The target is a sulfotransferase family protein from Rhodobacterales.

Target sequence: MISHPRETLFVHIPKTGGQSVETVFLRDLGLSWRERDTLLLRHNDDRAKGPEKLAHLYASEYVALGHLEADRFARYLKFTIVRHPFDRVLSEYRYRAAAMQRRSAGRDMPDLDAFLQTDSSDEYSDLSRHLVPQVRYIRDAQGRCLVDEVLRFEDLAQQIAPLFTRIFGAVRALPHHNKSAQNAEMRLTAAQKEQVFLRYRADFEAFDYAP

Starting minibinder sequence: DIEKVYDIIEKVIEEMDKDEDASEKAQKLIEEGFDILEKLYAEGKKDPKLYAELEDLFDRVEYLKDKSQ

Co-folded model of the target and the binder:
């Protein structure tokens, strides 16, 4: 997401609360959801421009794919939100289960074990963007962090308040941001936690998350 | 009718802009919108951009539901 009036770039990692952030920036410009292309949040059918949803561009892709000039990228405030990899995986699984049910095709959602082995060969698919490690969004090819601020989903309301005051010159609340109780019906087993840890080890290490 | 799908999109946006959790009403509206588009697709009246737009709204409603429960 890019807001040129605010000289701000938000790197939206899926399932980390980013839609609430995008709503604040839409409201800041008096934009409806339909006008989200002004913030580079639209569906995309041009592979020269990036993935299926431009909301999920990697930080490096804004310059590489021609969405932002390199001098503006260097100057703009760049931030992201990260989430505990166990909770993010469960959020993704619930999302995919709901999407399968909507299709009305009667297709059974794979169980959680089968889902944890899911992959996509198409880097631009929305599925691939939801499955890549969070570090992929914010690191260049040399492993250098490209964002200025990394916020935690688990403490988002507190961490984002000073950042929004800096960006907007005023206090802004996150709409629809509410820490629900965990879904007690869905938890990772010890074996599943090990599998998630091995796949997303870089996120545990980069963001100091405990397995 | 495609116009009905645009009207549904507006209603879902209105429901999501409330300072409340995503409602069961927003889910039912999205399901209705997909039913209309699927019927139009069966009649050869495909609109992939409108379908993708309704999928993006589905994603927002699912995000909001995850927070409400």
């Amino acid at each position: 997401m890019i807001s040129h009036p605010r000289e701000t770039l938000f790197v939206h990692i899926p399932k980390t609360g980013g839609q609430s952030v995008e709503t604040v920036f839409l409201r800041d410009l008096g934009l409806s959801w339909r006008e989200r292309d002004t913030l580079l949040l639209r569906h995309n059918d041009d592979r020269a421009k990036g993935p299926e949803k431009l909301a999920h561009l990697y930080a490096s892709e804004y310059v590489a794919l021609g969405h932002l000039e390199a001098d503006r990228f260097a100057r703009y405030l760049k931030f992201t939100i990260v989430r505990h990899p166990f909770d993010r995986v469960l959020s993704e699984y619930r999302y995919r289960a709901a999407a399968m049910q909507r299709r009305s095709a009667g297709r059974d959602m794979p169980d959680l074990d089968a889902f944890l082995q899911t992959d996509s060969s198409d880097e631009y698919s929305d599925l691939s963007r939801h499955l890549v490690p969070q570090v992929r969004y914010i690191r260049d090819a040399q492993g250098r962090c490209l964002v200025d601020e990394v916020l935690r989903f688990e403490d988002l309301a507190q961490q984002i308040a000073p950042l929004f005051t800096r960006i907007f010159g005023a206090v802004r609340a996150l709409p629809h941001h509410n820490k629900s109780a965990q879904n007690a019906e869905m938890r990772l087993t010890a074996a599943q936690k090990e599998q998630v840890f091995l796949r997303y080890r870089a996120d545990f290490e980069a963001f100091d998350y405990a397995p | 009718d495609i116009e009905k799908v645009y009207d549904i999109i507006e209603k879902v946006i209105e429901e999501m802009d409330k300072d409340e959790d995503a409602s069961e009403k927003a889910q039912k509206l999205i399901e209705e919108g997909f039913d209309i588009l699927e019927k139009l697709y069966a009649e050869g009246k495909k609109d992939p951009k409108l379908y993708a737009e309704l999928e993006d709204l589905f994603d927002r409603v699912e995000y909001l539901k995850d927070k409400s429960q």

Every structure and outcome here comes from computer prediction, not from an assay.

Problem: In the starting design, our first reference, binder Asp56 touches target Trp33 and forms salt bridges with Arg36 and Lys53. Binder Arg60 meets target Gln19, Thr23 and Trp33. Is predicted binding enhanced by D56A+R60K?

Solution: No, it is essentially unaltered, and the reference stays. Lys60 keeps arginine's contacts, while Ala56 retains only target Trp33, suggesting that the two salt bridges are dispensable here.

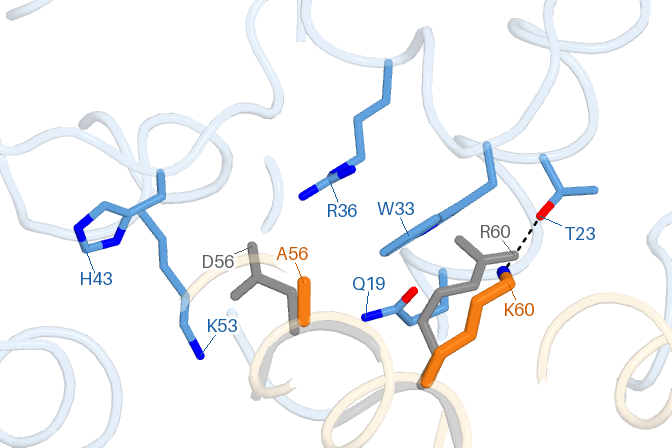
D56A+R60K, with old side chains gray, new ones orange, and target residues including Trp33, Arg36 and Lys53 blue. Each close-up shows one of several predicted models, with close polar atoms joined by dashes; a bond that most other predictions lack is treated as absent in the text.

Problem: Binder Arg60 hydrogen-bonds to target Thr23, and binder Lys67 rests against target His177 and Asn178. Any binding benefit from R60M+K67Q?

Solution: Yes, a large predicted benefit, making this the reference. Met60 lies against target Trp33 and Gln67 against target His176. The binder shifts, bringing its Glu3 and Tyr6 to target Arg34. Methionine plausibly suits the tryptophan ring, but either mutation could be responsible.

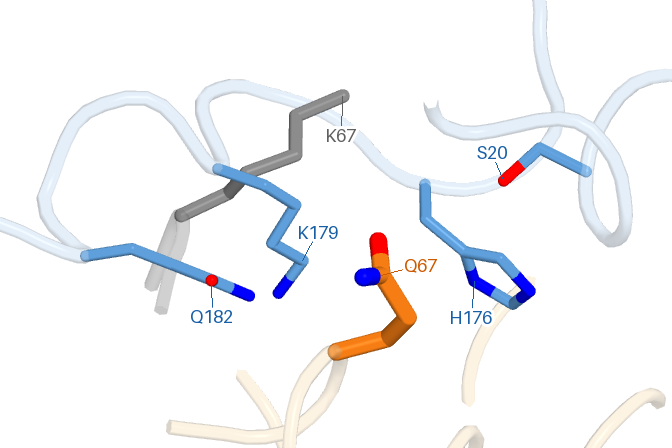
K67Q near target His176, with the old binder overlaid on the new pose.

Problem: Binder Ile13, in helix 1, touches target Thr23, and binder Leu57, in helix 3, touches target Trp33. Does predicted binding survive I13M+L57M intact?

Solution: No, it weakens greatly. Both methionines contact target Trp33, and the binder moves, its Tyr6 leaving that ring. Crowding around the tryptophan may be the cause.

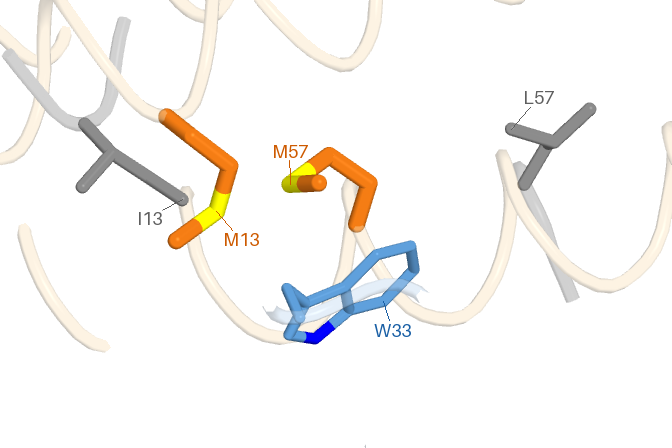
I13M+L57M near target Trp33, with the old binder overlaid on the new pose.

Problem: Binder Glu3 pairs with target Arg34, binder Asp56 with target Arg36 and Lys53, and binder Phe34 and Glu62 contact target Arg102. Is predicted binding enhanced by E3R+F34Y+D56L+E62M?

Solution: No, it is sharply diminished. Tyr34, Leu56 and Met62 all find contacts, but Arg3 has no stable partner and the pose changes. Removing three acids that face basic target residues probably outweighs the new packing.

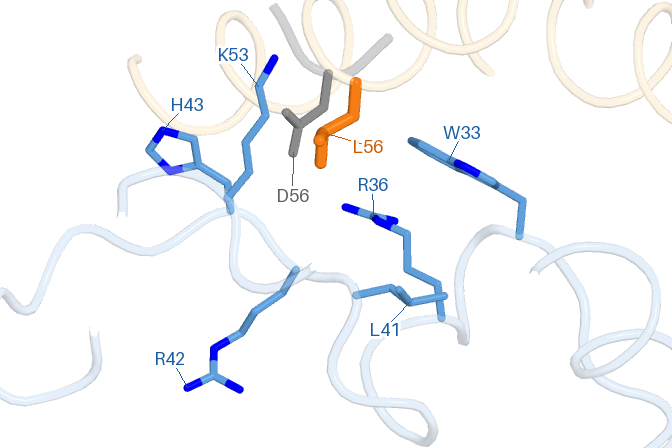
D56L among target Trp33, Arg36, His43 and Lys53.

Problem: Binder Lys65 sits near the like charge of target Arg102, and binder Gln67 touches target His176. Any binding benefit from K65I+Q67K?

Solution: None, the pair is a major predicted liability. Ile65 makes no lasting contact, and Lys67 moves to target Asn178 as the binder shifts. This fits a preference for glutamine at 67, though the mutation is not isolated.

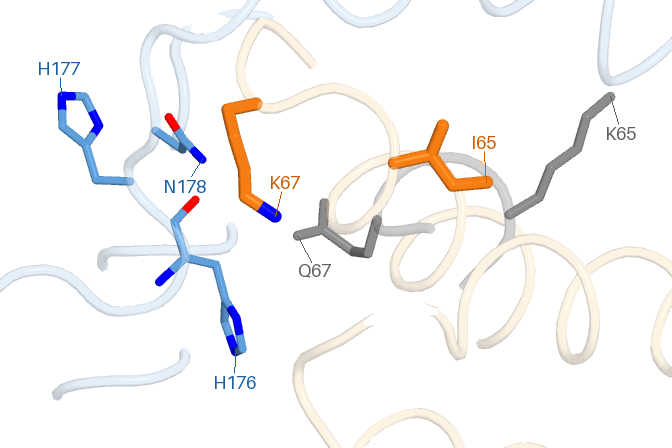
K65I+Q67K near target His176 and Asn178, with the old binder overlaid on the new pose.

Problem: Binder Ile13, Glu55 and Glu62 contact target Thr23, Arg103 and Arg102 respectively, while binder Asp66 grazes target Gln182. Does predicted binding survive I13M+E55D+E62F+D66E intact?

Solution: Yes, and it improves, so all four enter the reference. Met13 reaches target His176, and Phe62 covers target Tyr95 and Ala98. Asp55 forms a salt bridge with target Arg103, as does Glu66 with target Lys15 and Arg94. An aromatic ring on a nonpolar patch and better-placed acids may both contribute.

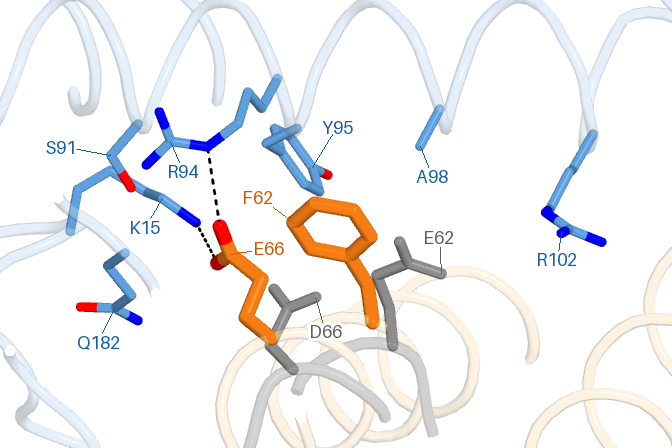
E62F+D66E beside target Lys15, Arg94, Tyr95 and Ala98.

Problem: Binder Asp59 pairs with target Lys53 and hydrogen-bonds to target Tyr95, near the like-charged target Asp126. The binder's terminal Gln69 makes a backbone hydrogen bond with target Asn178. Is predicted binding enhanced by D59F+Q69H?

Solution: No, it is greatly diminished. Phe59 lies against target Tyr95 and His130, His69 only skims the surface, and the pose moves. The site around position 59 likely needs polar bonds that a phenyl ring cannot make.

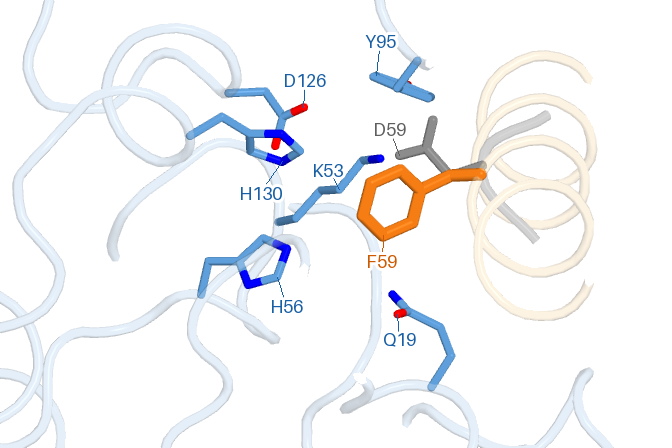
D59F among target Lys53, Tyr95, Asp126 and His130.

Problem: Binder Glu10 touches target Ser32 and hydrogen-bonds to the neighbouring Trp33 backbone, while binder Phe62 covers target Tyr95 and Ala98. Any binding benefit from E10S+F62R?

Solution: None, it is a predicted liability. Ser10 merely brushes target Ser32, and Arg62 hardly reaches target Ala98. Serine seems too short, and arginine a poor match for a nonpolar patch.

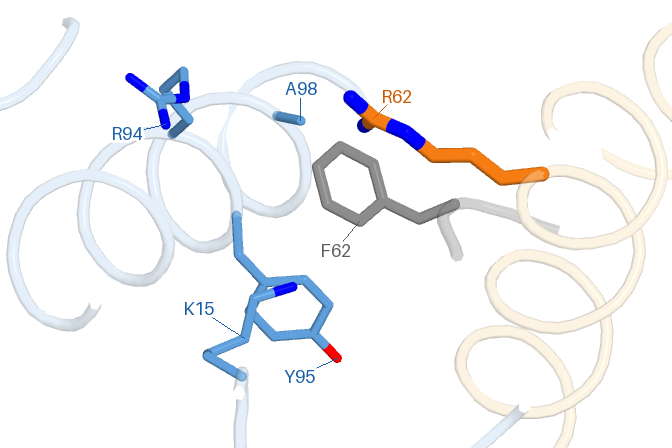
F62R beside target Arg94, Tyr95 and Ala98.

Problem: Binder Glu38, in helix 2, pairs with target Arg102, and binder Met60 rests on target Trp33. Does predicted binding survive E38R+M60I intact?

Solution: Yes, intact, though with no clear gain the reference stays. Ile60 still meets target Trp33, while Arg38 nearly loses target Arg102. Another hydrophobic residue apparently serves at 60, and this salt bridge seems expendable.

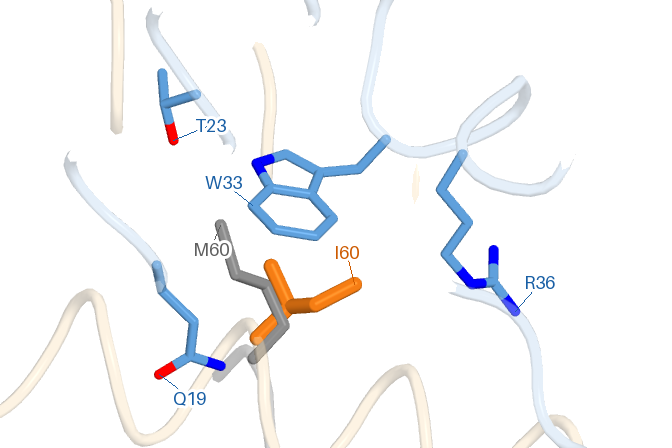
M60I beside target Gln19, Thr23 and Trp33.

Problem: Binder Tyr6 lies against target Trp33 and Arg34 and hydrogen-bonds to Arg36. Binder Glu38 pairs with target Arg102. Is predicted binding enhanced by Y6I+E38D?

Solution: No, it is diminished. Ile6 keeps the packing without the hydrogen bond, and Asp38 keeps the salt bridge without the packing. Binder Glu31 also loses target Arg102. The smaller side chains may fit less snugly.

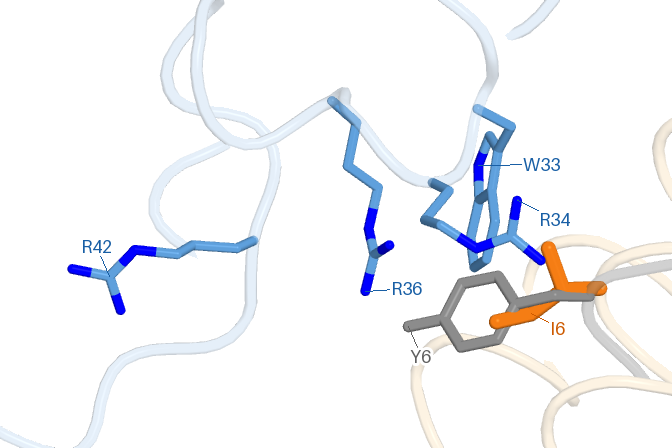
Y6I beside target Trp33, Arg34 and Arg36.

Problem: Binder Tyr41 touches target Arg103, while binder Tyr63 rests on target Gln19 and hydrogen-bonds to Ser20. Any binding benefit from Y41R+Y63N?

Solution: No benefit and no harm are predicted, so the reference stands. The binder shifts and its Arg41 finds no steady partner. Asn63 keeps target Gln19 and gains a hydrogen bond to target Lys15, which may compensate.

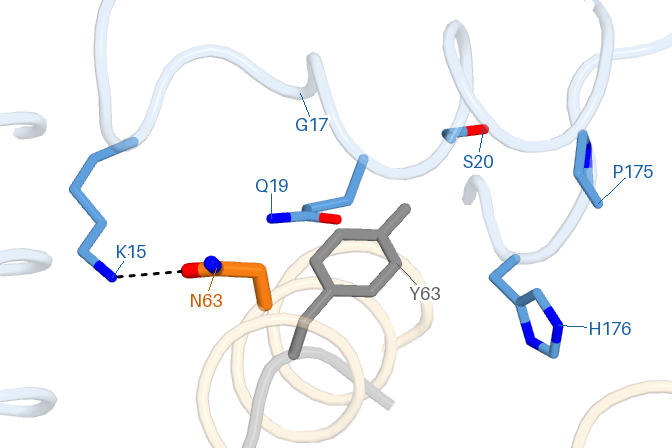
Y63N near target Lys15, Gln19 and Ser20.

Problem: Binder Phe34 leans on target Arg102, and binder Leu57 on target Trp33. Does predicted binding survive F34L+L57M intact?

Solution: Yes, and it improves, giving a new reference. Both residues keep their partners, while binder Asp35 gains target Arg102 and binder Glu53 gains target Arg36 and His43. Repacking may let these polar contacts form. L57M also appeared in a losing step, so either context matters or Leu34 supplies the gain.

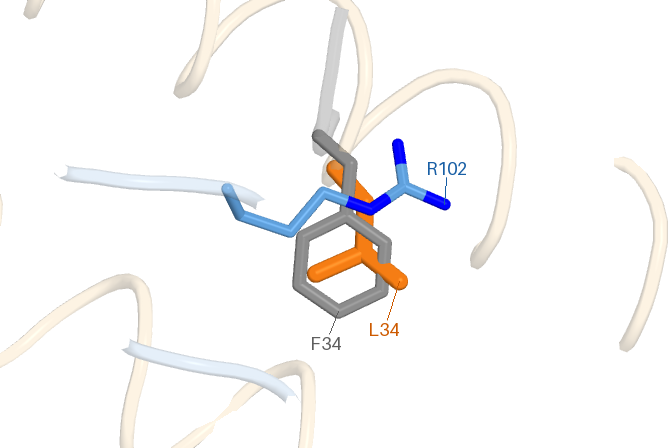
F34L beside target Arg102.

Problem: Binder Glu10, Asp59 and Tyr63 hydrogen-bond to target Trp33, Tyr95 and Ser20 respectively, and binder Lys49 grazes target His43 and Asp45. Is predicted binding enhanced by E10W+K49H+D59F+Y63T?

Solution: No, it falls steeply. In a shifted pose, Trp10 has no stable contact, His49 stays marginal, and Phe59 and Thr63 meet target Lys15 and Gln19. Losing Asp59's polar bonds is again a suspect, though four mutations share the blame.

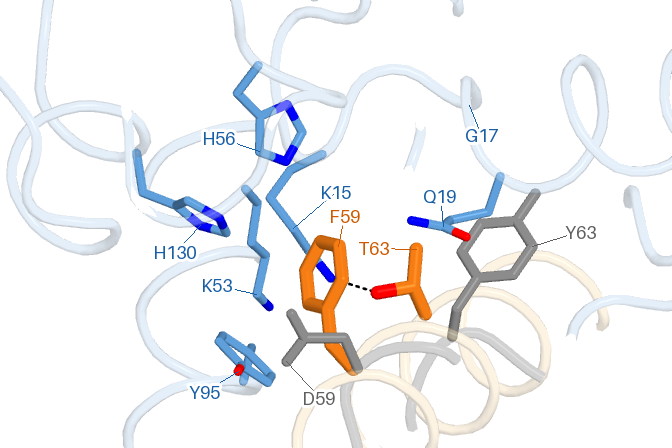
D59F+Y63T among target Lys15, Gln19, Lys53 and Tyr95.

Problem: Binder Ala52 touches target His43, binder Met57 target Trp33, and binder Asp59 target Lys53 and Tyr95. Binder Gln69 skims target Asn178. Any binding benefit from A52E+M57L+D59I+Q69E?

Solution: None, the predicted cost is large. Glu52 and Leu57 keep the same partners, and Glu69 remains peripheral. Ile59 touches target Tyr95 but makes neither salt bridge nor hydrogen bond, further suggesting that packing cannot replace the aspartate.

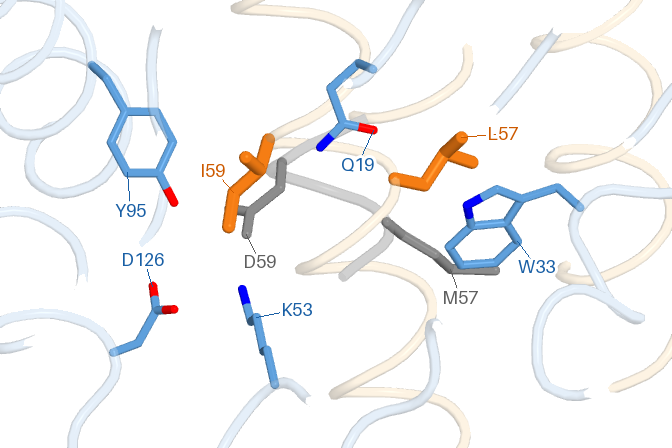
M57L+D59I near target Trp33, Lys53 and Tyr95.

Problem: Binder Tyr6 touches target Trp33 and Arg34, binder Glu38 pairs with target Arg102, and binder Tyr63 hydrogen-bonds to target Gly17 and Ser20. Asp21, in a binder loop, has no regular partner. Does predicted binding survive Y6F+D21E+E38D+Y63F intact?

Solution: No, it weakens. Phe6 and Asp38 preserve their contacts, and Glu21 stays free. Phe63 retains the packing but loses the hydrogen bonds, so its missing hydroxyl is a plausible cause.

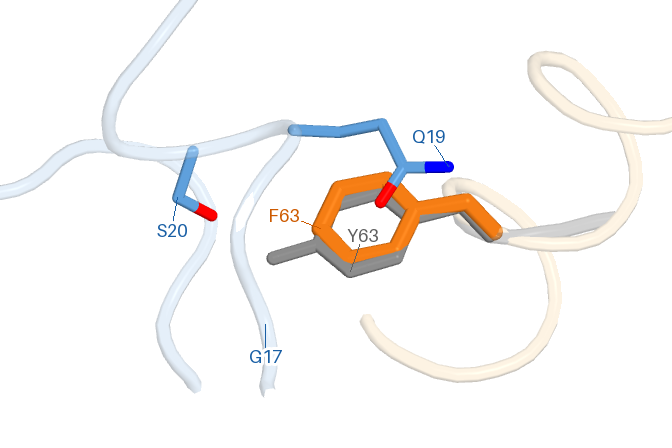
Y63F beside target Gly17, Gln19 and Ser20.

Problem: Binder Tyr63 nestles against target Gly17, Gln19 and Ser20, and binder Leu64 against target His176. Is predicted binding enhanced by Y63K+L64F?

Solution: No, it is severely diminished. The binder cannot be placed reliably, so there are no contacts to explain the loss.

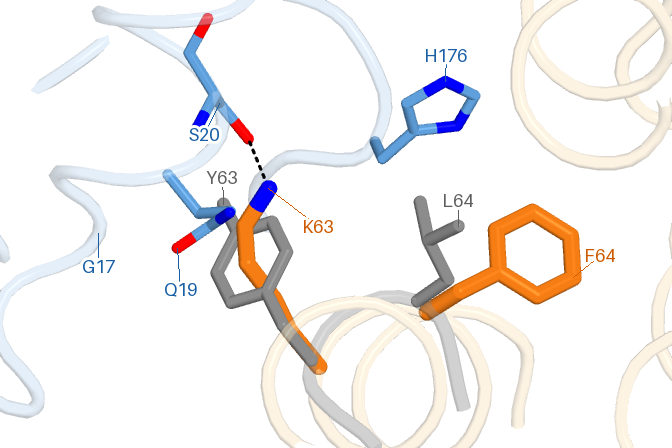
Y63K+L64F with target Gly17, Gln19, Ser20 and His176.

Problem: In helix 2, binder Glu31 forms a salt bridge with target Arg102, which binder Leu34 also touches. Any binding benefit from E31I+L34I?

Solution: None, it is a serious predicted liability. Both isoleucines touch target Arg102, but the salt bridge is gone, and binder Tyr6 and Ile9 slip off target Trp33. The lost charge or the bulk of two beta-branched residues may unsettle the pose.

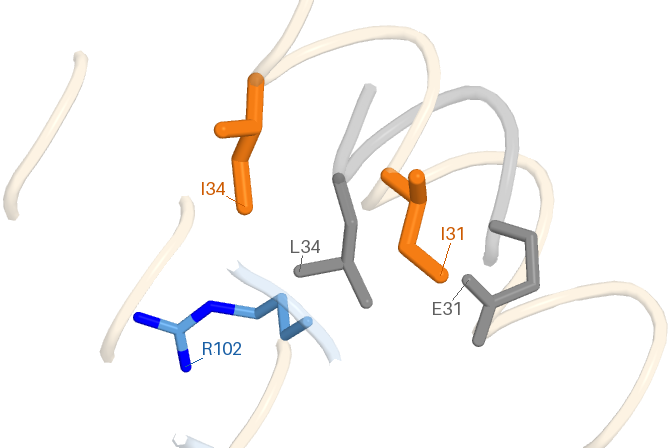
E31I+L34I near target Arg102, with the old binder overlaid on the new pose.

Problem: Binder Ile9, Ala52 and Asp55 contact target Trp33, His43 and Arg103 respectively, and binder Gln69 brushes target Asn178. Does predicted binding survive I9F+A52S+D55H+Q69N intact?

Solution: No, it weakens greatly. Phe9 and Ser52 keep their partners, and Asn69 gains a backbone hydrogen bond with target Asn178. However, His55 gives up the salt bridge, and binder Glu10 loses target Ser32 and Trp33. These losses probably dominate.

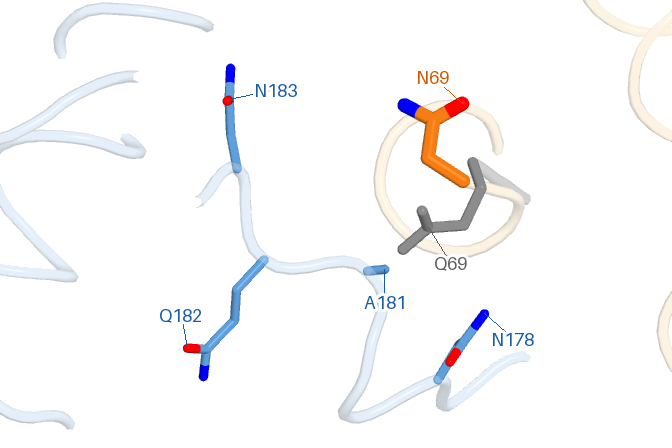
Q69N near target Asn178, Ala181, Gln182 and Asn183.

The best design carries I13M+F34L+E55D+L57M+R60M+E62F+D66E+K67Q and is predicted to bind far better than the start.

Final sequence: DIEKVYDIIEKVMEEMDKDEDASEKAQKLIEEGLDILEKLYAEGKKDPKLYAELDDMFDMVFYLKEQSQ

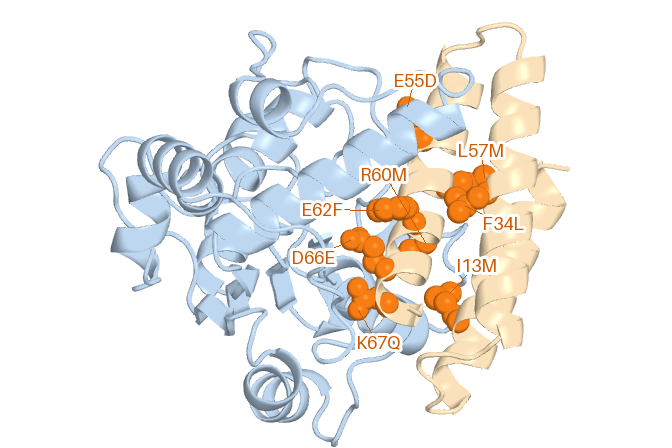
The whole final complex, with the target pale blue, the binder pale orange, and side chains that differ from the start as orange spheres.

The predictions favor a binder whose helix 3 carries most of the interface, with nonpolar side chains on two patches. Binder Met57 and Met60, helped by Tyr6 and Ile9 from helix 1, surround target Trp33, while binder Phe58 and Phe62 cover target Tyr95 and Ala98. Binder Met13, Leu64 and a neutral Gln67 gather at target His176. Binder position 63 appears to want a hydrogen-bonding side chain, with tyrosine retained and asparagine tolerated in one combination.

Around these patches, the predictions favor acids facing the target's basic residues: binder Glu3 at target Arg34, binder Asp55 at target Arg103, binder Asp59 at target Lys53, binder Glu66 at target Lys15, and the helix 2 acids at target Arg102. They disfavor hydrophobic replacements for binder Asp59, arginine at binder position 62, a return to lysine at 67, and removing several acids at once. Because every step combines mutations, each single-position preference remains an inference.